The target is an OmpA-like domain-containing protein from Cupriavidus.

Target sequence: MKMLTTSRVTSSVLSKAAAVFWLSCASLSGAIACSPVRSLDLTFPVESSALDTAQALRLGSWIADLKSSFPNYERVFIAGHVDESEKGDKRLAHDRADTVRRFLADRGFGIARIHIEELGTSYNKPIAGLPTRSASIDFLPACPHECCGRSTNTAGDRGSPMPDR

Starting binder: NYYERILKKLKKKKIKYNEDDVRRQLRAKHLLIKLKNTEKLKKSGSYKSAESYYKKLKKEFKKKYGVDFDELYDN

The two are predicted to dock like this:
């Protein structure tokens, strides 16, 4: 009499689940600290505070990336810079920063959270490797985000929602 | 210009530096100064995050180059 042994021992199924779980843990970049800021540098024509089409597109694309990355923001810092050969250095620097401020405000960023930097003359220069005819933007996200750890979530520290458009 | 001053000091010490490391550290330092000088932000979670970031970068900078970045920045 042939009896079929129906015990199909399929213990090999368990090993593939462990292998899949092991692969999902490999994507930590632990060498670089998380950055609590996003930065963009824009350039301007000689003696101009107007963004050309290419720089306006860079700024618009960057803002779209911020809106997709962060639900809330705390502050935007903007510094304008001038070259040594340019006239009206203080006014031109301010006008460059104000052009960027207006661009952000037109896209729904709150004026009260946009700060044109007045940290003295030592901070009116760009970080090296940039044309001095420029504006520097530091965007400061509010929590939640990657850098927020456990130091977050006092009631006064939520920032403002990112504008919808 | 703070960047040029720091590079000059690093060259005088005969340290081969990476320009991106210097830029990153300097921008992190200036962020702290901006937040400390901005009313309502110097006690914020944003300030604490920026301080932690700066300190971590400064520790890495000292490990890599053997110098304290605050000493380069301050004089």
């Amino acid at each position: 009499m042939k009896m079929l042994t129906t015990s199909r021992v399929t213990s090999s199924v368990l090993s593939k689940a462990a292998a899949v779980f092991w692969l999902s843990c490999a994507s930590l970049s632990g060498a670089i600290a998380c950055s609590p800021v996003r930065s963009l540098d824009l350039t301007f024509p000689v003696e101009s505070s107007a963004l050309d089409t290419a720089q306006a597109l860079r700024l618009g694309s960057w803002i779209a990336d911020l809106k997709s990355s962060f639900p809330n923001y705390e502050r935007v810092f903007i510094a304008g810079h001038v070259d040594e050969s340019e006239k009206g250095d203080k006014r031109l620097a301010h006008d460059r920063a104000d052009t960027v401020r207006r661009f952000l405000a037109d896209r729904g960023f709150g004026i009260a959270r946009i700060h044109i930097e007045e940290l003295g003359t030592s901070y009116n220069k760009p970080i090296a490797g940039l044309p001095t005819r420029s504006a520097s933007i530091d965007f400061l996200p509010a929590c939640p985000h990657e850098c927020c750890g456990r130091s977050t979530n006092t009631a006064g520290d939520r920032g403002s929602p990112m504008p919808d458009r | 210009n703070y960047y040029e001053r720091i590079l000059k000091k690093l060259k005088k010490k005969k340290i081969k530096y990476n320009e991106d490391d210097v830029r990153r550290q300097l921008r992190a330092k200036h962020l702290l100064i901006k937040l400390k000088n901005t009313e309502k932000l110097k006690k914020s979670g944003s300030y604490k995050s920026a301080e932690s970031y700066y300190k971590k970068l400064k520790k890495e900078f000292k490990k890599k180059y053997g110098v304290d970045f605050d000493e380069l920045y301050d004089n």

All structures and outcomes described here are computed predictions rather than experimental measurements.

The first mutant of the starting design, our initial reference, combines L26→F, I33→L and L35→N in helix 2 with S46→N in helix 4. L26 and I33 have no steady contacts, L35 rests on target F77 and L140, and S46 also touches that leucine. The combination is predicted to destabilize the complex severely and is dropped. No reliable pose emerges. A polar amide may suit the hydrophobic patch under position 35 poorly, but the changes cannot be separated.

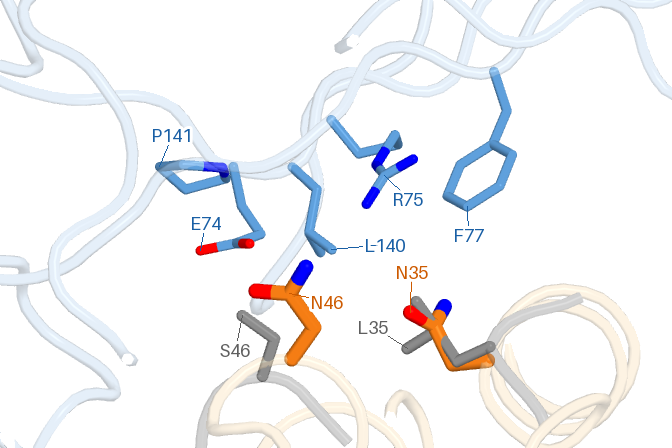
S46→N and L35→N, laid onto the earlier pose near target E74, F77 and L140, with old side chains gray, new ones orange and target residues blue. The close-ups each come from a single predicted structure, whose polar contacts are dashed; the text goes by what most predictions agree on, which may be fewer bonds.

Next come R23→Y in helix 2, where arginine lies against target I127 and A128, and T38→E in the following loop, where threonine grazes target R75 and F77. Computed binding goes up, and this becomes the reference. In a shifted pose, Y23 hydrogen-bonds to target D41 and packs against Y123 and K125, while E38 forms a salt bridge with target R75. Either could account for the gain.

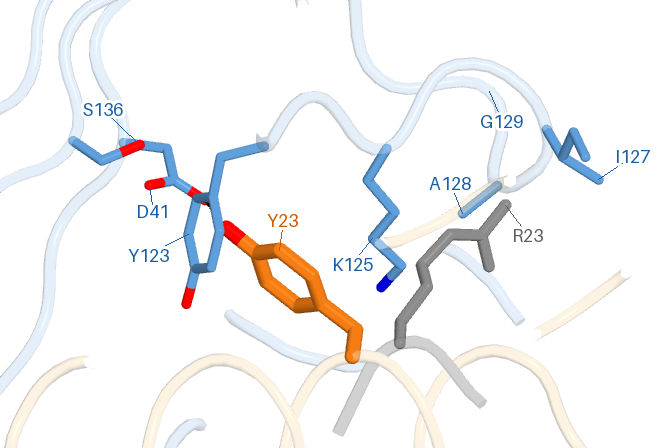
R23→Y with target D41, Y123, K125 and I127.

N1→D is paired with L35→F. N1 hydrogen-bonds to the backbone of target T121, and L35 covers target F77 and L140. The mutant is predicted to bind far worse and is discarded. The pose moves, D1 loses the hydrogen bond, and F35 keeps only target L140. Both the lost amide donor and the bulky ring are plausible causes.

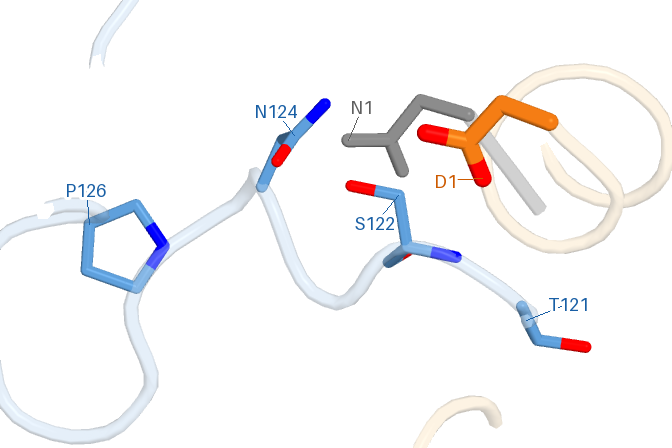
N1→D beside target T121 and S122.

Y3→F removes a hydroxyl from a helix 1 ring that contacts target N124, K125 and I127. Computed binding holds about level, so the reference keeps tyrosine. F3 settles against target P126, and the hydroxyl seems dispensable.

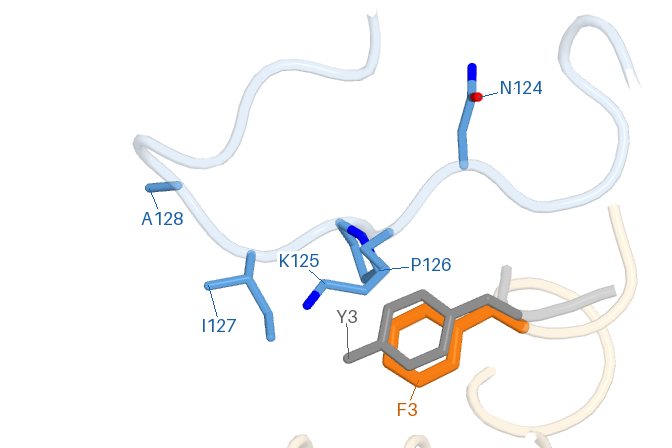
Y3→F alongside target N124 through A128.

R27→N and E38→N replace two charges. From helix 2, R27 bridges to target D41 and D138 and hydrogen-bonds to the target backbone, while E38 pairs with target R75. Computed binding falls sharply, and neither is kept. The pose shifts, leaving N27 without a steady partner and N38 just brushing the target arginine. Short, neutral amides presumably cannot replace these salt bridges.

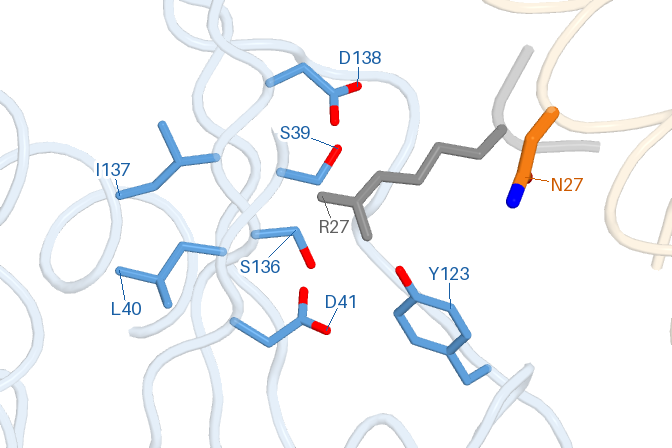
R27→N near target D41, I137 and D138.

Y23→N replaces the ring that hydrogen-bonds to target D41 and leans on Y123 and K125. The mutant is predicted to bind about as well, and the reference stands. N23 finds the backbone of target K125 instead, so an aromatic appears unnecessary here.

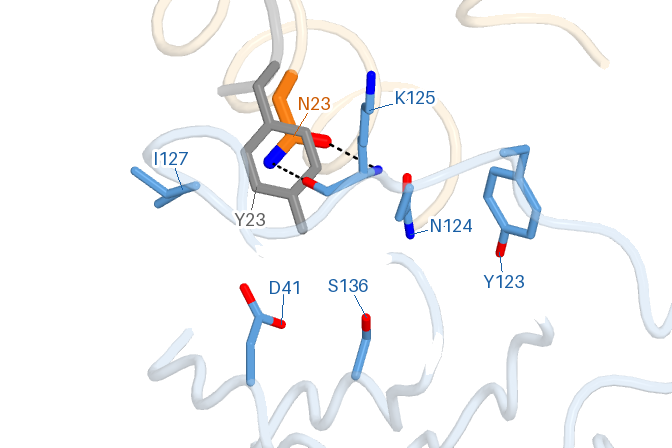
Y23→N with target D41, Y123 and K125.

Another mutant carries E4→K, L35→I, L41→V and Y53→K. E4 has no steady partner, L35 sits on target F77 and L140, L41 in helix 3 meets target E74 and R75, and Y53 in helix 4 covers target S35 and P36. It is predicted to bind worse and is set aside. I35 and V41 keep the same partners, K4 skims target E84, and K53 moves to target V37 and S39. Losing the ring or altering the aliphatic shapes could loosen the packing.

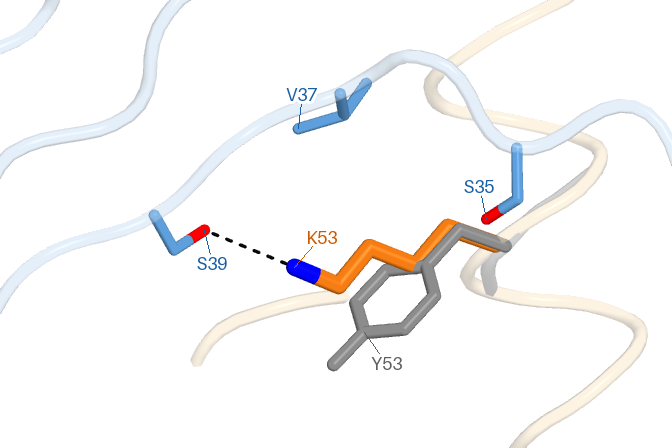
Y53→K near target S35, V37 and S39, with the old binder laid onto the new pose.

Y23→R restores the starting residue in place of the tyrosine contacting target D41, Y123 and K125. Computed binding is essentially unchanged, and Y23 stays. R23 touches only target A128. Since this mutant differs from the start only by E38, that glutamate probably supplied the earlier gain through its salt bridge.

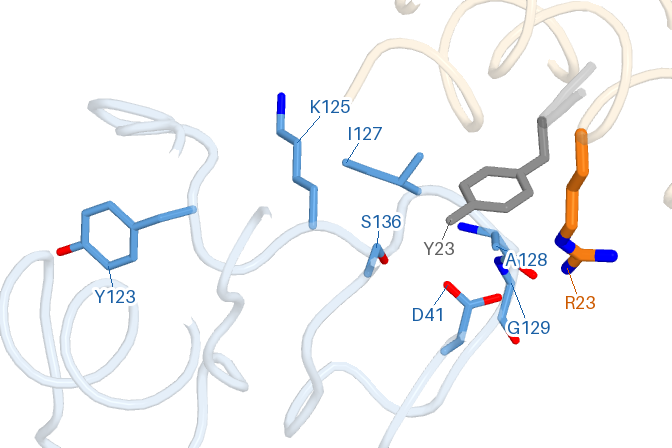
Y23→R near target D41, K125 and A128.

L31→V shortens a helix 2 side chain resting on target V37 and F77. This is predicted to stabilize the complex, giving a new reference. V31 retains target V37 and trades F77 for D138, while binder Y53 also reaches that target valine. A smaller residue may let the helix seat more comfortably, though the contacts do not settle it.

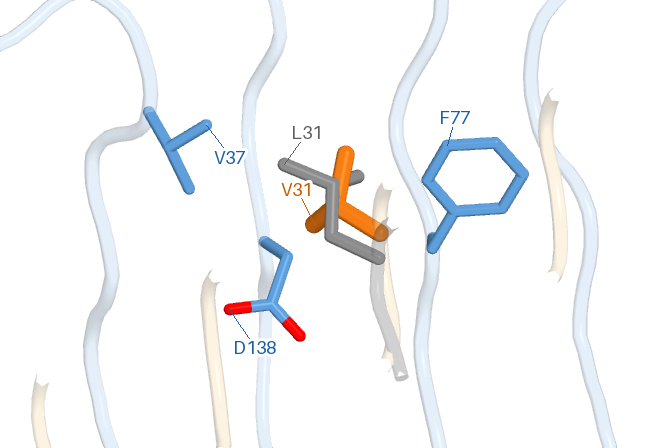
L31→V among target V37, F77 and D138.

N1→L comes with V31→Y. N1 now only skims target S122 through K125, while V31 packs against target V37 and D138. Computed binding drops steeply, and both are rejected. L1 remains peripheral, whereas Y31 adds target F77 and L140, and binder S46 loses its hold on target E74. The ring may crowd the interface despite touching more of it, although L1 could contribute.

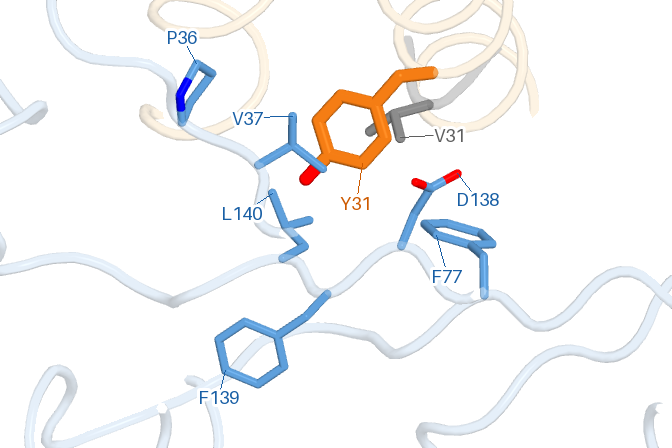
V31→Y with target V37, F77, D138 and L140.

E4→I alters a helix 1 residue that hardly reaches target K125. There is no appreciable change in computed binding, so E4 remains. I4 merely grazes target N124, apparently too far out to matter.

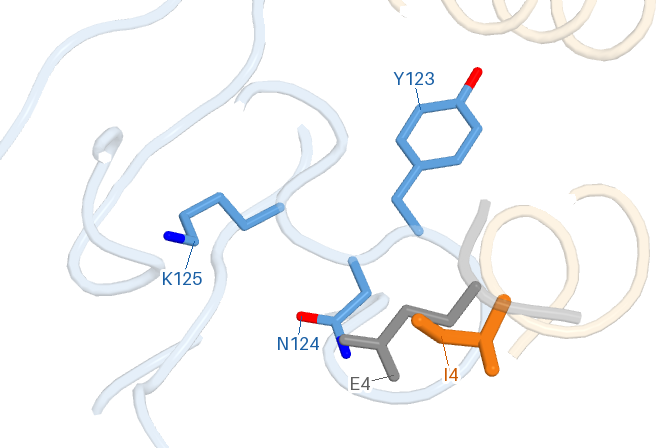
E4→I near target N124 and K125.

D20→V, K43→R, S46→K and Y53→M arrive together. D20 brushes target I127, and K43 has no steady contact. S46 hydrogen-bonds to target E74 and the P141 backbone, and Y53 lies along target S35 through V37. The set is predicted to destabilize the complex greatly and is abandoned. The model finds no trustworthy pose. Positions 46 and 53 had the most to lose, which makes them suspects.

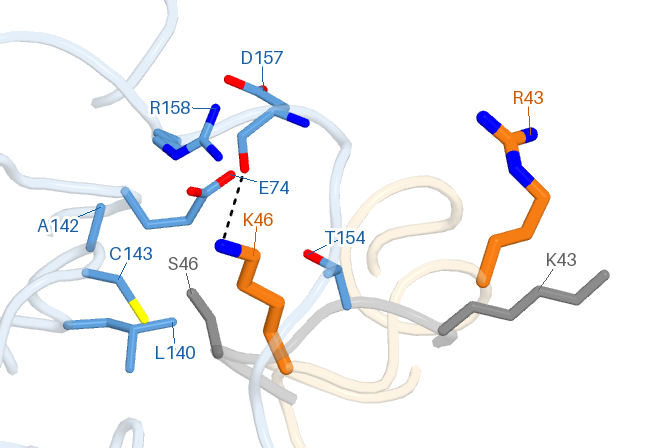
S46→K and K43→R near target E74, L140 and D157.

D20→G removes a helix 2 side chain that only glances off target I127. Computed binding barely moves, and D20 is retained. Glycine makes no steady contact, suggesting that aspartate contributes little in this reference.

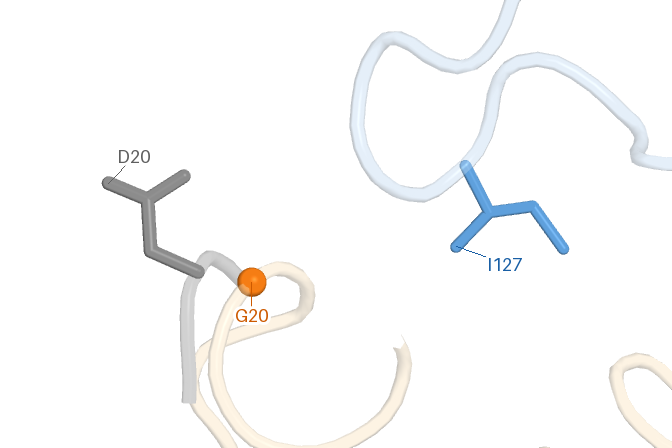
D20→G beside target I127.

Y3→F returns alongside K34→E. Y3 now just skirts target N124 and K125, while K34 in helix 2 lies across target F77 and pairs with E117. The mutant is predicted to bind much worse and is not kept. F3 packs on target K125, and E34 keeps target F77 but loses the salt bridge. Because Y3→F was neutral earlier, the likely cause is a carboxylate placed near the target's acidic E117 and D138.

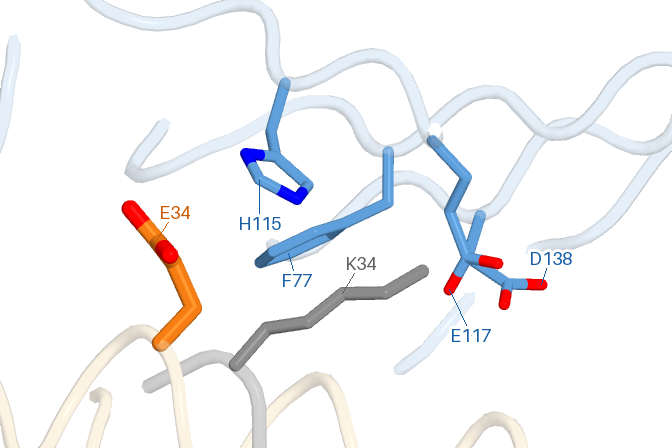
K34→E with target F77, E117 and D138.

K36→R changes a helix 2 residue with no steady partner. The predicted stability of the complex stays much the same, as does the reference. Arginine makes no lasting contact either, which probably explains the indifference.

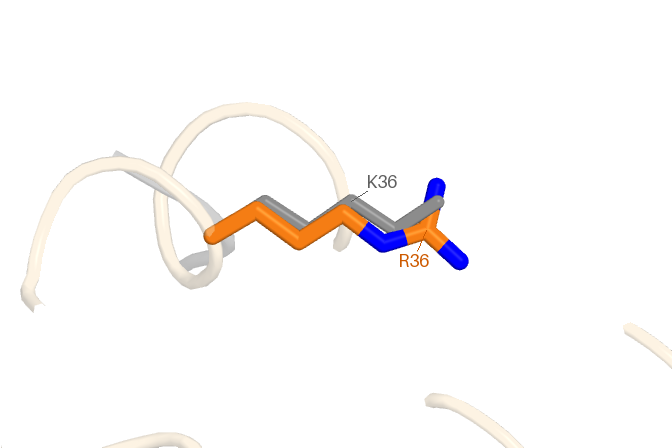
K36→R, with no target residue close enough to draw.

L35→M, K36→R, S44→T and K56→E are then combined. L35 packs on target F77 and L140, K36 is free, loop residue S44 grazes target D157, and K56 in helix 4 grazes target C34. Computed binding goes up, and all four enter the reference. M35 keeps both hydrophobic partners, R36 stays free, T44 brushes target E74, and E56 meets target A33. The binder's N-terminus also gains contacts. Flexible methionine may fit the patch better, but no single change can be credited.

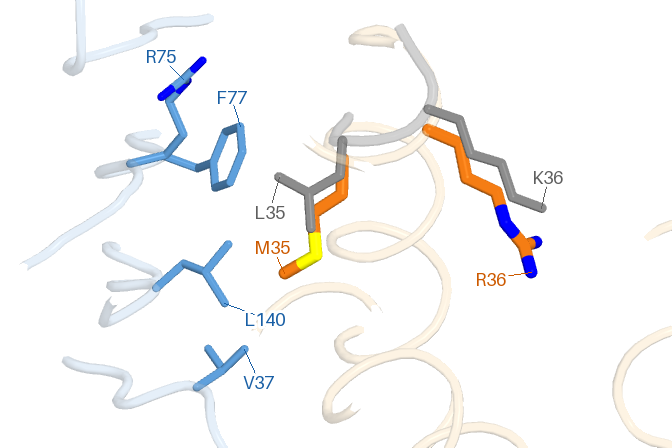
L35→M and K36→R with target V37, R75, F77 and L140.

R27→E reverses the charge that bridges target D41 and D138, on a residue also hydrogen-bonded to the target's I137 backbone. The change is predicted to destabilize the complex, so arginine stays. E27 only skims target K125, and the binder's N-terminus loses hydrogen bonds. The target aspartates most likely repel the glutamate.

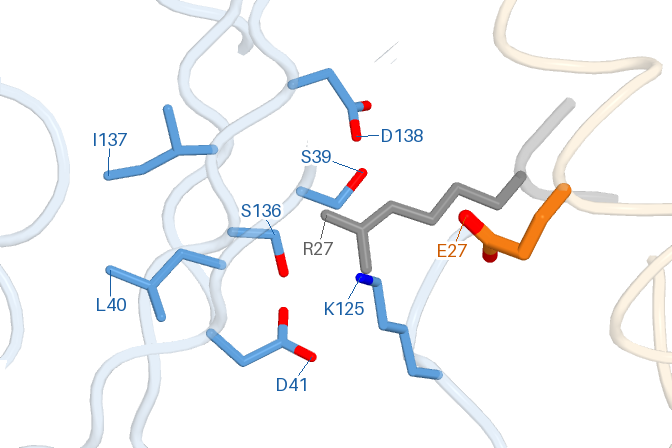
R27→E near target D41, K125 and D138.

S46→D is combined with Y53→W. S46 touches target L140 and hydrogen-bonds to H145 and the P141 backbone, while Y53 lies along target A33 through S35. Computed binding goes down a long way, and the reference is unchanged. D46 reaches the backbone of target C143 but sits close to the like charge of E74, and W53 slides toward target P36 and V37. Repulsion is a plausible cause, though the larger ring may share the blame.

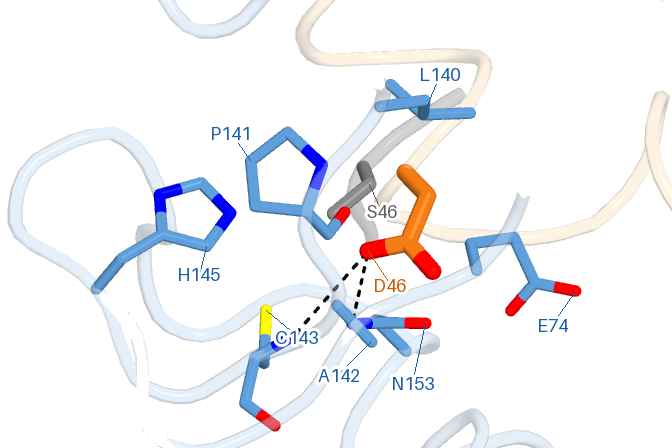
S46→D with target E74, P141, C143 and H145.

The best design therefore carries R23→Y, L31→V, L35→M, K36→R, T38→E, S44→T and K56→E. It is predicted to bind far better than the start, with a confidently modelled interface.

Final binder: NYYERILKKLKKKKIKYNEDDVYRQLRAKHVLIKMRNEEKLKKTGSYKSAESYYKELKKEFKKKYGVDFDELYDN

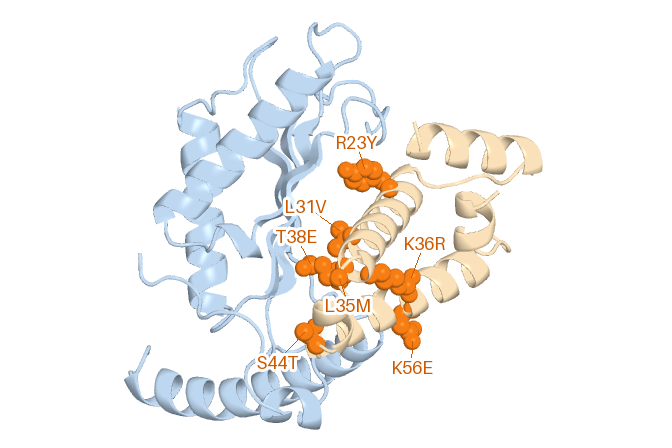
The final complex, with the target pale blue, the binder pale orange and the changed side chains as orange spheres.

The predictions favor a binder whose charges complement the target's strands: arginine at 27 for target D41 and D138, lysine at 34 for target E117, and glutamate at 38 for target R75. Between them, they prefer compact valine at 31 and accept leucine or methionine at 35 over target F77 and L140. The best designs also keep N1, L41, a small neutral serine at 46 and tyrosine at 53, although these were only ever changed in combination. Binder positions 3, 4, 20, 23 and 36 tolerate the single substitutions tried. The models argue most clearly against acidic residues at 27 and 34, and more tentatively against aromatic bulk at 31 or 35, a polar residue at 35, and anything larger or charged at 46.